Researcher: The target is a VOC family protein from Phyllobacteriaceae, possibly just one domain of it.

Target sequence: MIRKIGFVGIRTGHLDEMAAIFRDCLGASLQGSTETSVSFAASDGTAVEIYRESDEFHRFFDTGPVVGFEVEDFNACREALLEKGVEFLTEVQQNDRNAWQHFRLPDGTVAEIIGPRKSSIRAD

Starting minibinder: GLTIDEQIQKLFQYIQQRDADKALEQLLKILKKNKKFTREQVEMLGGMIKVIRNQVDFEADQPEGEEDEKEIKKAEKEFEKIVKEVEEEEEEEQ

A model of the two together, with the target as the first chain:
């Protein structure tokens, strides 16, 4: 079950111009930056992250804005996506509480699921 | 010791890693150890607190959820005091 949209990621050749729109016109709060990215927070805490084309990790962000879906059970959602034959774009990333993985929707759009590994299923 | 800006950058890194425990610990440390913040620092911390609140709410069902809720409430309360102090100082200077 999707609990909420957790973030939106945007890869662009126009980072400075995009950041100015979010900061100056849309009133988003700067969270931080790296050499290749800028991150903003919306008033409800949703993150909007903007990446330069030089950001190597996000090279596959090639279909416009990438939506991160926060799900109740990562393992269950991942198994359902595997059964549908979905193309995963990364290995499973994780910390001690959550996992996340990027994939393509049927039209090729890039998306992500993020969530705890609550399922007892040992399919991985 | 780290400057306030360096402490905030470290907090940002924990948020990007989705590490709620370390993010909450670092956030409370920043708010406890520092007395004065610039307006820019207050704006950044405000945004970060909203993102951390979302992560705590998302993870509320995990074993750590009750303690995380206590910690984020404490941080929110301390942050509200800091925002009021900054606003009062700006009014007095005008």
């Amino acid at each position: 079950m999707i609990r909420k949209i957790g973030f939106v990621g945007i890869r662009t050749g126009h980072l400075d111009e995009m950041a100015a729109i979010f900061r100056d016109c849309l009133g988003a709060s700067l969270q931080g930056s790296t050499e290749t990215s800028v991150s903003f927070a919306a008033s409800d805490g949703t993150a909007v992250e903007i990446y330069r084309e030089s950001d190597e990790f996000h090279r596959f962000f090639d279909t416009g804005p990438v939506v991160g879906f926060e799900v109740e059970d990562f393992n269950a959602c991942r198994e359902a996506l595997l059964e549908k034959g979905v193309e995963f774009l990364t290995e499973v990333q994780q910390n001690d509480r959550n996992a996340w993985q990027h994939f393509r929707l049927p039209d090729g759009t890039v998306a992500e699921i993020i969530g705890p590994r609550k399922s007892s299923i040992r399919a991985d | 010791g780290l400057t306030i800006d360096e402490q905030i950058q470290k907090l940002f890194q924990y948020i990007q890693q989705r590490d709620a425990d370390k993010a909450l610990e670092q956030l409370l440390k920043i708010l406890k150890k520092n007395k004065k913040f610039t307006r820019e620092q207050v704006e950044m911390l405000g945004g970060m607190i909203k993102v951390i609140r979302n992560q705590v709410d998302f993870e509320a069902d995990q074993p750590e959820g009750e303690e995380d809720e206590k910690e984020i409430k404490k941080a929110e309360k301390e942050f509200e005091k800091i925002v009021k102090e900054v606003e009062e100082e700006e009014e007095e200077e005008q």

Everything we say about binding, structures and outcomes alike, comes from computed predictions rather than measurements.

The first variant is Q17N, in the binder's first helix, where the glutamine's backbone hydrogen-bonds to target N95. What happens?

Modeller: Predicted affinity is essentially unchanged. Asparagine keeps that bond, which probably depends little on side-chain length. The starting design remains the reference, the best so far and the basis for the next variant.

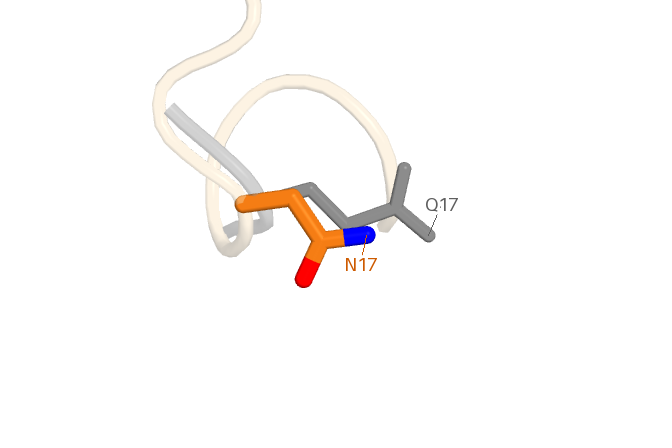
Binder substitution Q17N, with the old side chain gray and the new one orange; target residues, blue in the close-ups, are too distant to appear here. In every panel, a dashed line is a polar contact in that particular model; only those that persist from model to model count as bonds in the text.

Researcher: Binder Q62, in a loop, hydrogen-bonds to the backbone of target R97. What does Q62S do?

Modeller: The predicted effect is neutral. Serine makes no lasting target contact, and binder D61 loses its salt bridge to target K118, so both interactions seem dispensable here. The reference stays.

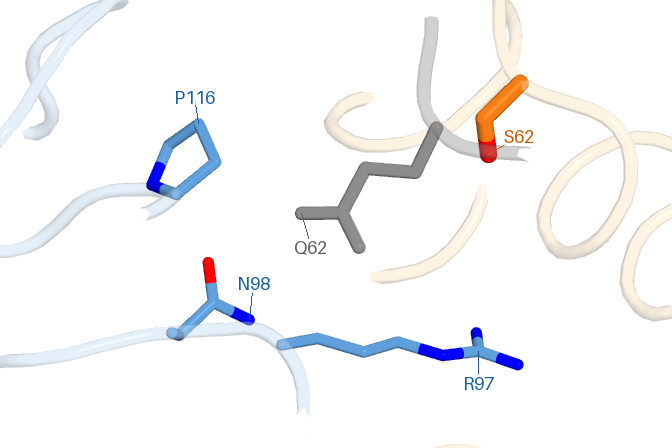
Binder substitution Q62S beside target R97, N98 and P116.

Researcher: In the third helix, binder M48 rests against target Q31. How does M48N fare?

Modeller: It comes out far ahead in the prediction and becomes the reference. Asparagine still lies against Q31, but now hydrogen-bonds to both its side chain and its backbone. Binder E43 also gains a salt bridge to target R23 and a hydrogen bond to the backbone of target L30. A short amide likely suits this polar strand better than methionine, and may help seat the neighbouring part of the helix.

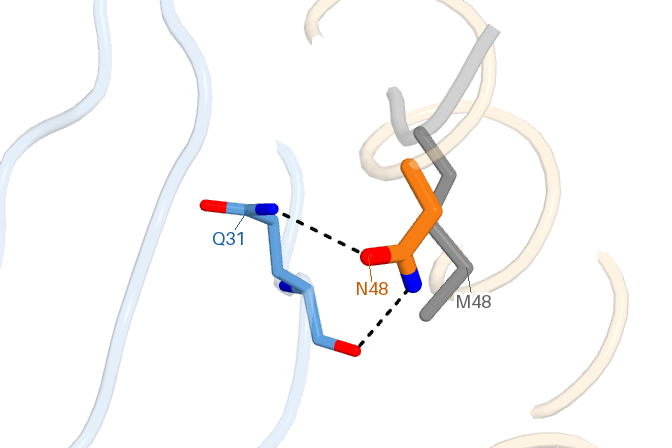
Binder substitution M48N beside target Q31.

Researcher: On the same helix, binder K50 hydrogen-bonds to target S29 and leans on target S43. What about K50L?

Modeller: The prediction puts it level with the reference, which we keep. Leucine gives up the hydrogen bond but lies against target A41 and S43. Its nonpolar contact may compensate, or the bond may be worth little.

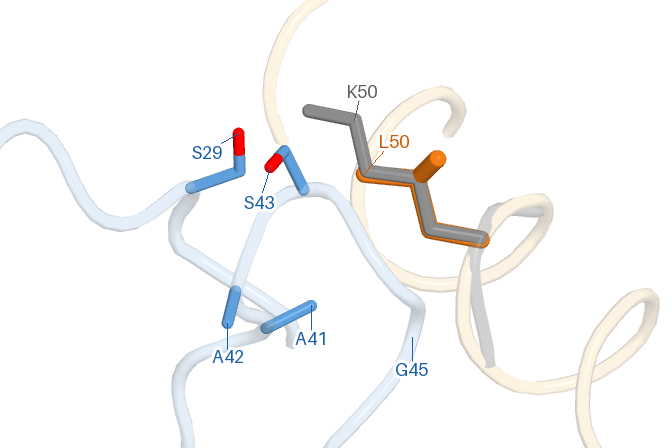
Binder substitution K50L with target S29, A41, A42, S43 and G45.

Researcher: Near that helix's end, binder F58 sits against target R3, E70, V71, G115 and P116. What follows from F58Y?

Modeller: Predicted affinity decreases, so phenylalanine stays. Tyrosine keeps those neighbours and adds hydrogen bonds, including to the backbones of target V71 and I114, while binder E59 loses some contact with target R97. The contacts don't readily explain the decline, though burying a hydroxyl may cost more than its bonds return.

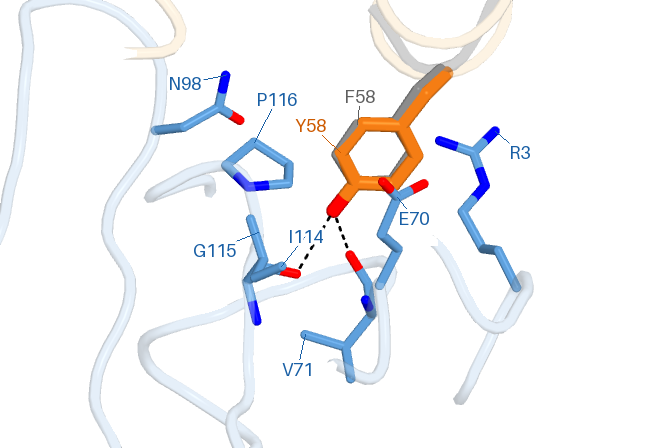
Binder substitution F58Y among target R3, E70, V71, I114, G115 and P116.

Researcher: Binder F12, in the first helix, covers target Q31, G32, S33 and S39. Suppose it becomes glutamate, F12E?

Modeller: That is expected to reduce affinity sharply, and it is dropped. Glutamate hydrogen-bonds to S39 and touches G32, but leaves Q31 and S33. Binder Q9 also loses its bond to the S33 backbone. The broad ring probably fits over these strands in a way a charged, flexible chain cannot.

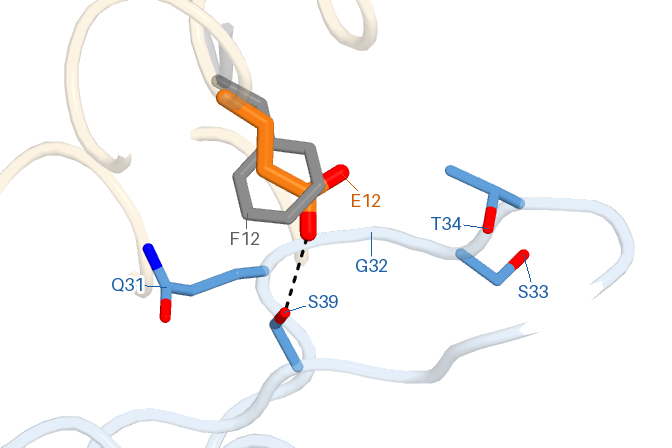
Binder substitution F12E over target Q31, G32, S33, T34 and S39.

Researcher: Back to binder K50, with its contacts to target S29 and S43. What does K50V give?

Modeller: It comes out behind in the prediction, so lysine remains. Valine touches target G45 instead, and binder N54 loses its hydrogen bond to the G45 backbone. Leucine also lacked the S29 bond, so the likelier problem is valine's short, beta-branched shape, which misses S43 and suits helices less well.

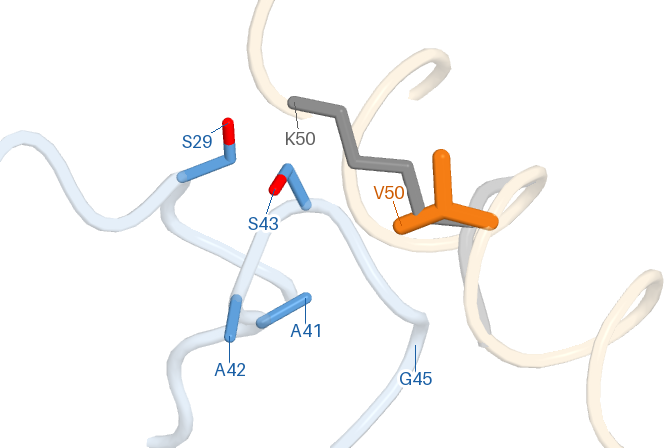
Binder substitution K50V with target S29, A41, S43 and G45.

Researcher: Binder M44, in the third helix, lies against target L30 and Q31. And M44E?

Modeller: The predicted effect is negative, and the reference stands. Glutamate keeps only the L30 contact, while binder E43 loses its links to target R23, S29 and L30. A charge may be poorly suited beside leucine, and the replacement appears to unsettle its neighbour.

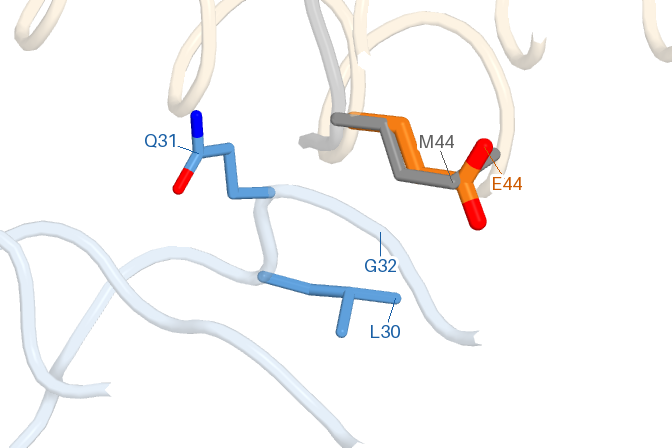
Binder substitution M44E beside target L30, Q31 and G32.

Researcher: That neighbour, binder E43, forms a salt bridge with target R23, touches S29 and L30, and hydrogen-bonds to the L30 backbone. What happens with E43L?

Modeller: Predicted affinity falls, so we keep glutamate. Leucine only grazes L30 and can supply neither polar interaction. The site seems to favor a carboxylate that can serve both the arginine and the exposed backbone.

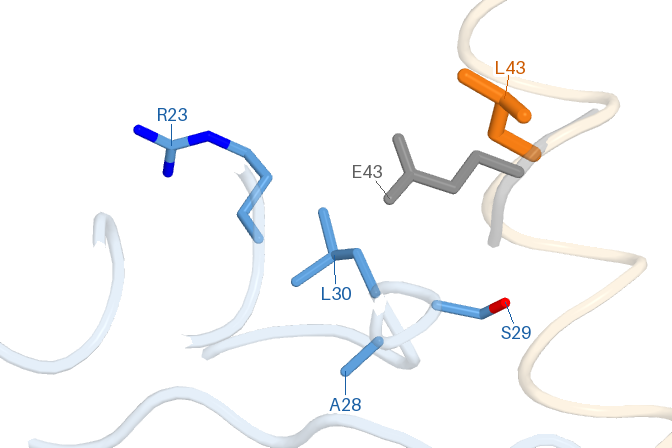
Binder substitution E43L near target R23, A28, S29 and L30.

Researcher: Binder R18, in the loop after the first helix, lies against target W100 and I114, with its backbone bonded to target N95. How about R18V?

Modeller: The variant comes out behind in the prediction and is set aside. Valine keeps the backbone bond and the W100 contact, but touches target N98 instead of I114. Binder N54 also loses its bond to target G45. Arginine's reach probably matters, and its charge may suit the acidic target residues nearby.

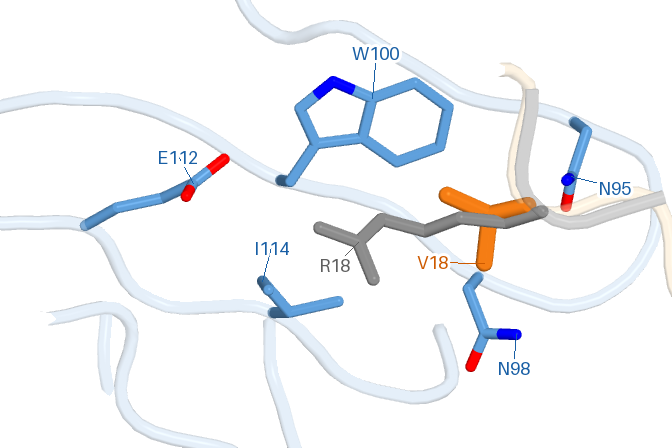
Binder substitution R18V with target N95, N98, W100, E112 and I114.

Researcher: Binder N54, in the third helix, touches target K4 and G45, hydrogen-bonding to K4 and the G45 backbone. What does N54H do?

Modeller: It is expected to enhance affinity and becomes the reference, alongside M48N. Histidine still lies against K4 and G45, but now also reaches target E70, and its hydrogen bonds go to E70 and the backbone of target D44. The ring plausibly fills more space while bridging polar partners across the site.

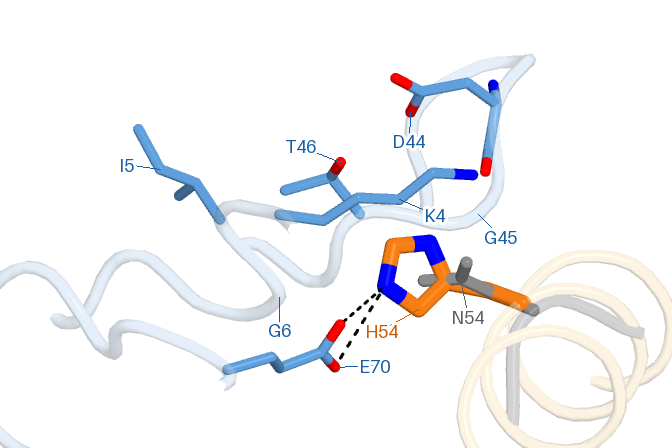
Binder substitution N54H among target K4, D44, G45 and E70.

Researcher: Binder M44 still contacts target L30 and Q31. What is the result of M44W?

Modeller: Predicted affinity decreases, and methionine stays. Tryptophan adds contact with target G32 and a hydrogen bond to the Q31 backbone, but binder E43 loses its hold on target L30. Both replacements at position 44 break that E43 backbone bond, which suggests methionine's value lies partly in accommodating its neighbour.

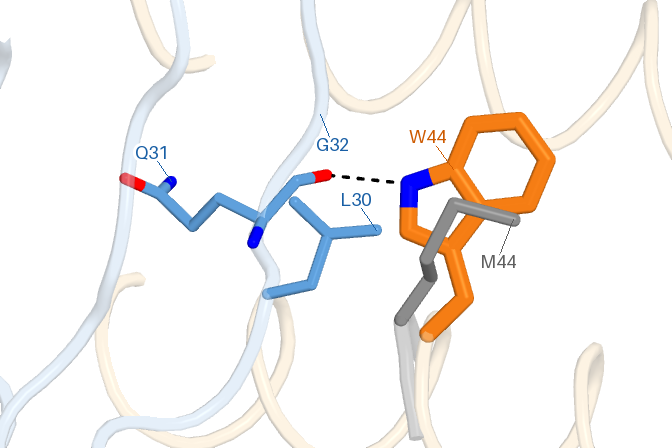
Binder substitution M44W beside target L30, Q31 and G32.

Researcher: In the second helix, binder D21 forms a salt bridge with target R97. What about D21E?

Modeller: There is no appreciable predicted effect, and the reference is unchanged. The longer acid loses the bridge and sits near the similarly charged target D96. Other binder acids also pair with R97, which may make this bridge expendable.

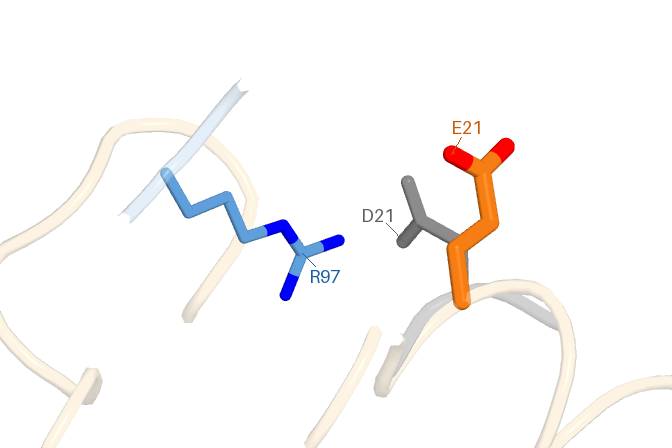
Binder substitution D21E near target R97.

Researcher: Binder G47, in the third helix, only brushes target S29, L30, Q31 and A41. How does G47A turn out?

Modeller: The predicted effect is positive, and we carry it forward as the reference. Alanine's methyl settles against S29 and Q31. Binder Q62 gains a hydrogen bond to target N98, although binder K50 loses its bond to S29 and a little contact is lost elsewhere. The methyl probably fills a small gap, and alanine also favors a helix more than glycine does.

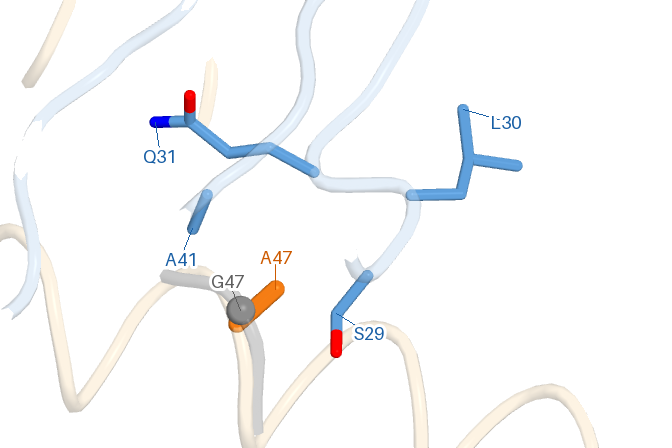
Binder substitution G47A facing target S29, L30, Q31 and A41.

Researcher: In this reference, binder K50 touches only target S43. What does K50L do in that setting?

Modeller: Predicted affinity holds about steady, so lysine is retained. Leucine makes the same S43 contact, suggesting that a sufficiently long side chain matters more here than a charge.

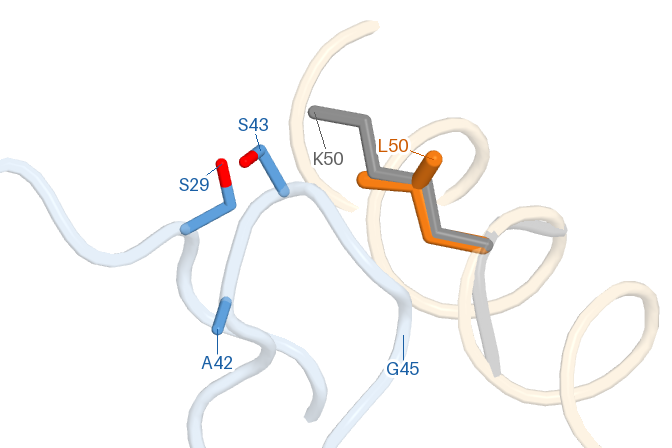
Binder substitution K50L with target S29, A42, S43 and G45.

Researcher: Binder F58 now rests on target E70 and G115. What happens with F58R?

Modeller: It is expected to reduce affinity and is not kept. Arginine forms a salt bridge with E70 and touches target I114, but leaves G115, and binder Q62 loses its bond to target N98. Tyrosine also added polar interactions and fell behind, so a plain nonpolar ring seems the better fit.

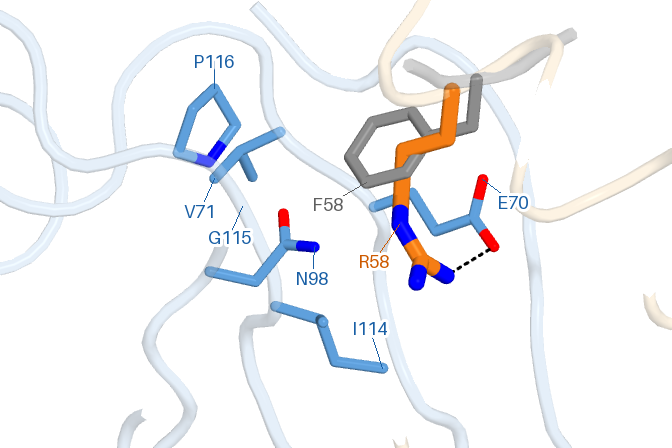
Binder substitution F58R among target E70, V71, I114, G115 and P116.

Researcher: Binder P63, in the loop after the third helix, has no consistent contact with the target. And P63Y?

Modeller: It comes out far behind in the prediction, so proline stays. Tyrosine lies against target R97 and P116 and hydrogen-bonds to the R97 backbone, while binder Q62 shifts from target R97 and N98 toward P116. Since Q62S was tolerated earlier, those lost contacts may not be the whole explanation. Proline may hold the loop in a shape that a bulky, less constrained residue disrupts.

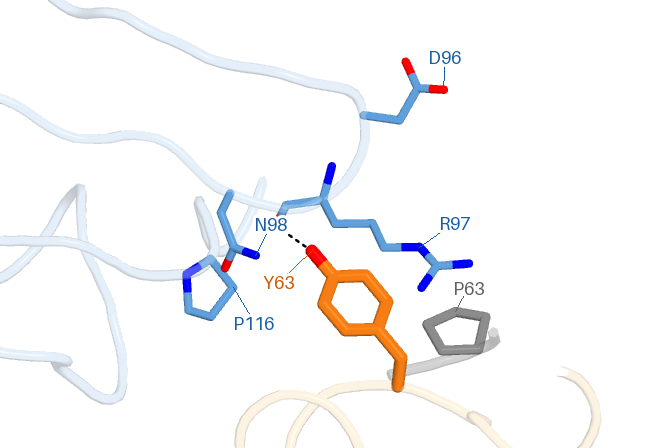
Binder substitution P63Y near target D96, R97, N98 and P116, with the old binder overlaid on the new pose.

Researcher: Binder E59, in the third helix, forms a salt bridge with target R97 and hydrogen-bonds to N98. What does E59N do?

Modeller: Predicted affinity is about the same, and the reference stands. Asparagine keeps the N98 bond without the bridge, while binder Q55 gains a hydrogen bond to target E70. That may compensate, or this bridge too may be redundant.

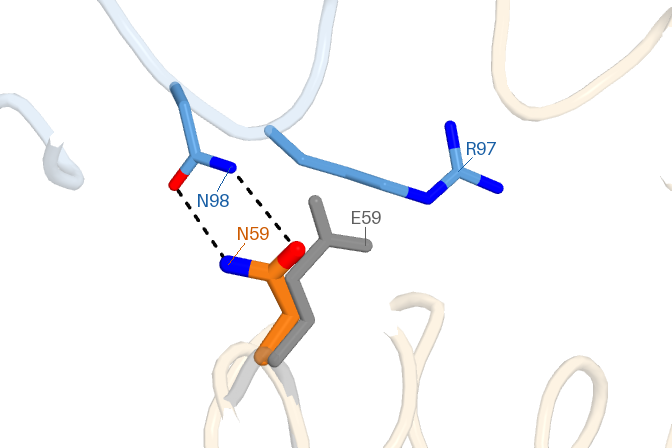
Binder substitution E59N beside target R97 and N98.

Researcher: Which design is the best overall?

Modeller: The one carrying M48N, N54H and G47A. It comes out far ahead of the start in the prediction, and its interface is modelled with confidence.

Final sequence: GLTIDEQIQKLFQYIQQRDADKALEQLLKILKKNKKFTREQVEMLGANIKVIRHQVDFEADQPEGEEDEKEIKKAEKEFEKIVKEVEEEEEEEQ

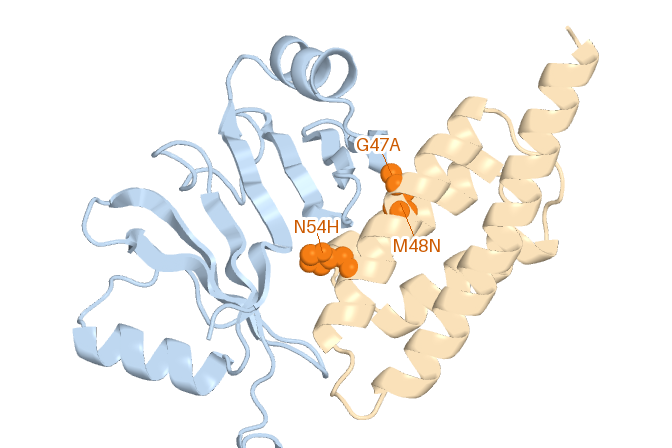
The final complex, with the target pale blue, the binder pale orange and the side chains that differ from the start as orange spheres.

Researcher: So what does this target want from a binder?

Modeller: Along the target strand from S29 to S33, the predictions favor a short amide at binder position 48 to bond with Q31, alanine at 47 for a close fit, and phenylalanine at 12 as a broad cover. They also prefer methionine at 44 and glutamate at 43, although the latter's contacts are not all steady in the final model.

Around target E70, they favor histidine at binder position 54 and a nonpolar aromatic ring at 58. Binder 18 does better with a long arginine, reaching target W100, I114 and, in the final model, E112. Position 50 accepts lysine or leucine, and the individual salt bridges from binder 21 and 59 to target R97 appear dispensable.

The predictions argue against an acid at binder position 12 or 44, tryptophan at 44, leucine at 43, valine at 18 or 50, and polar groups at 58. They also favor keeping the loop's proline at 63, even though it makes no steady contact with the target.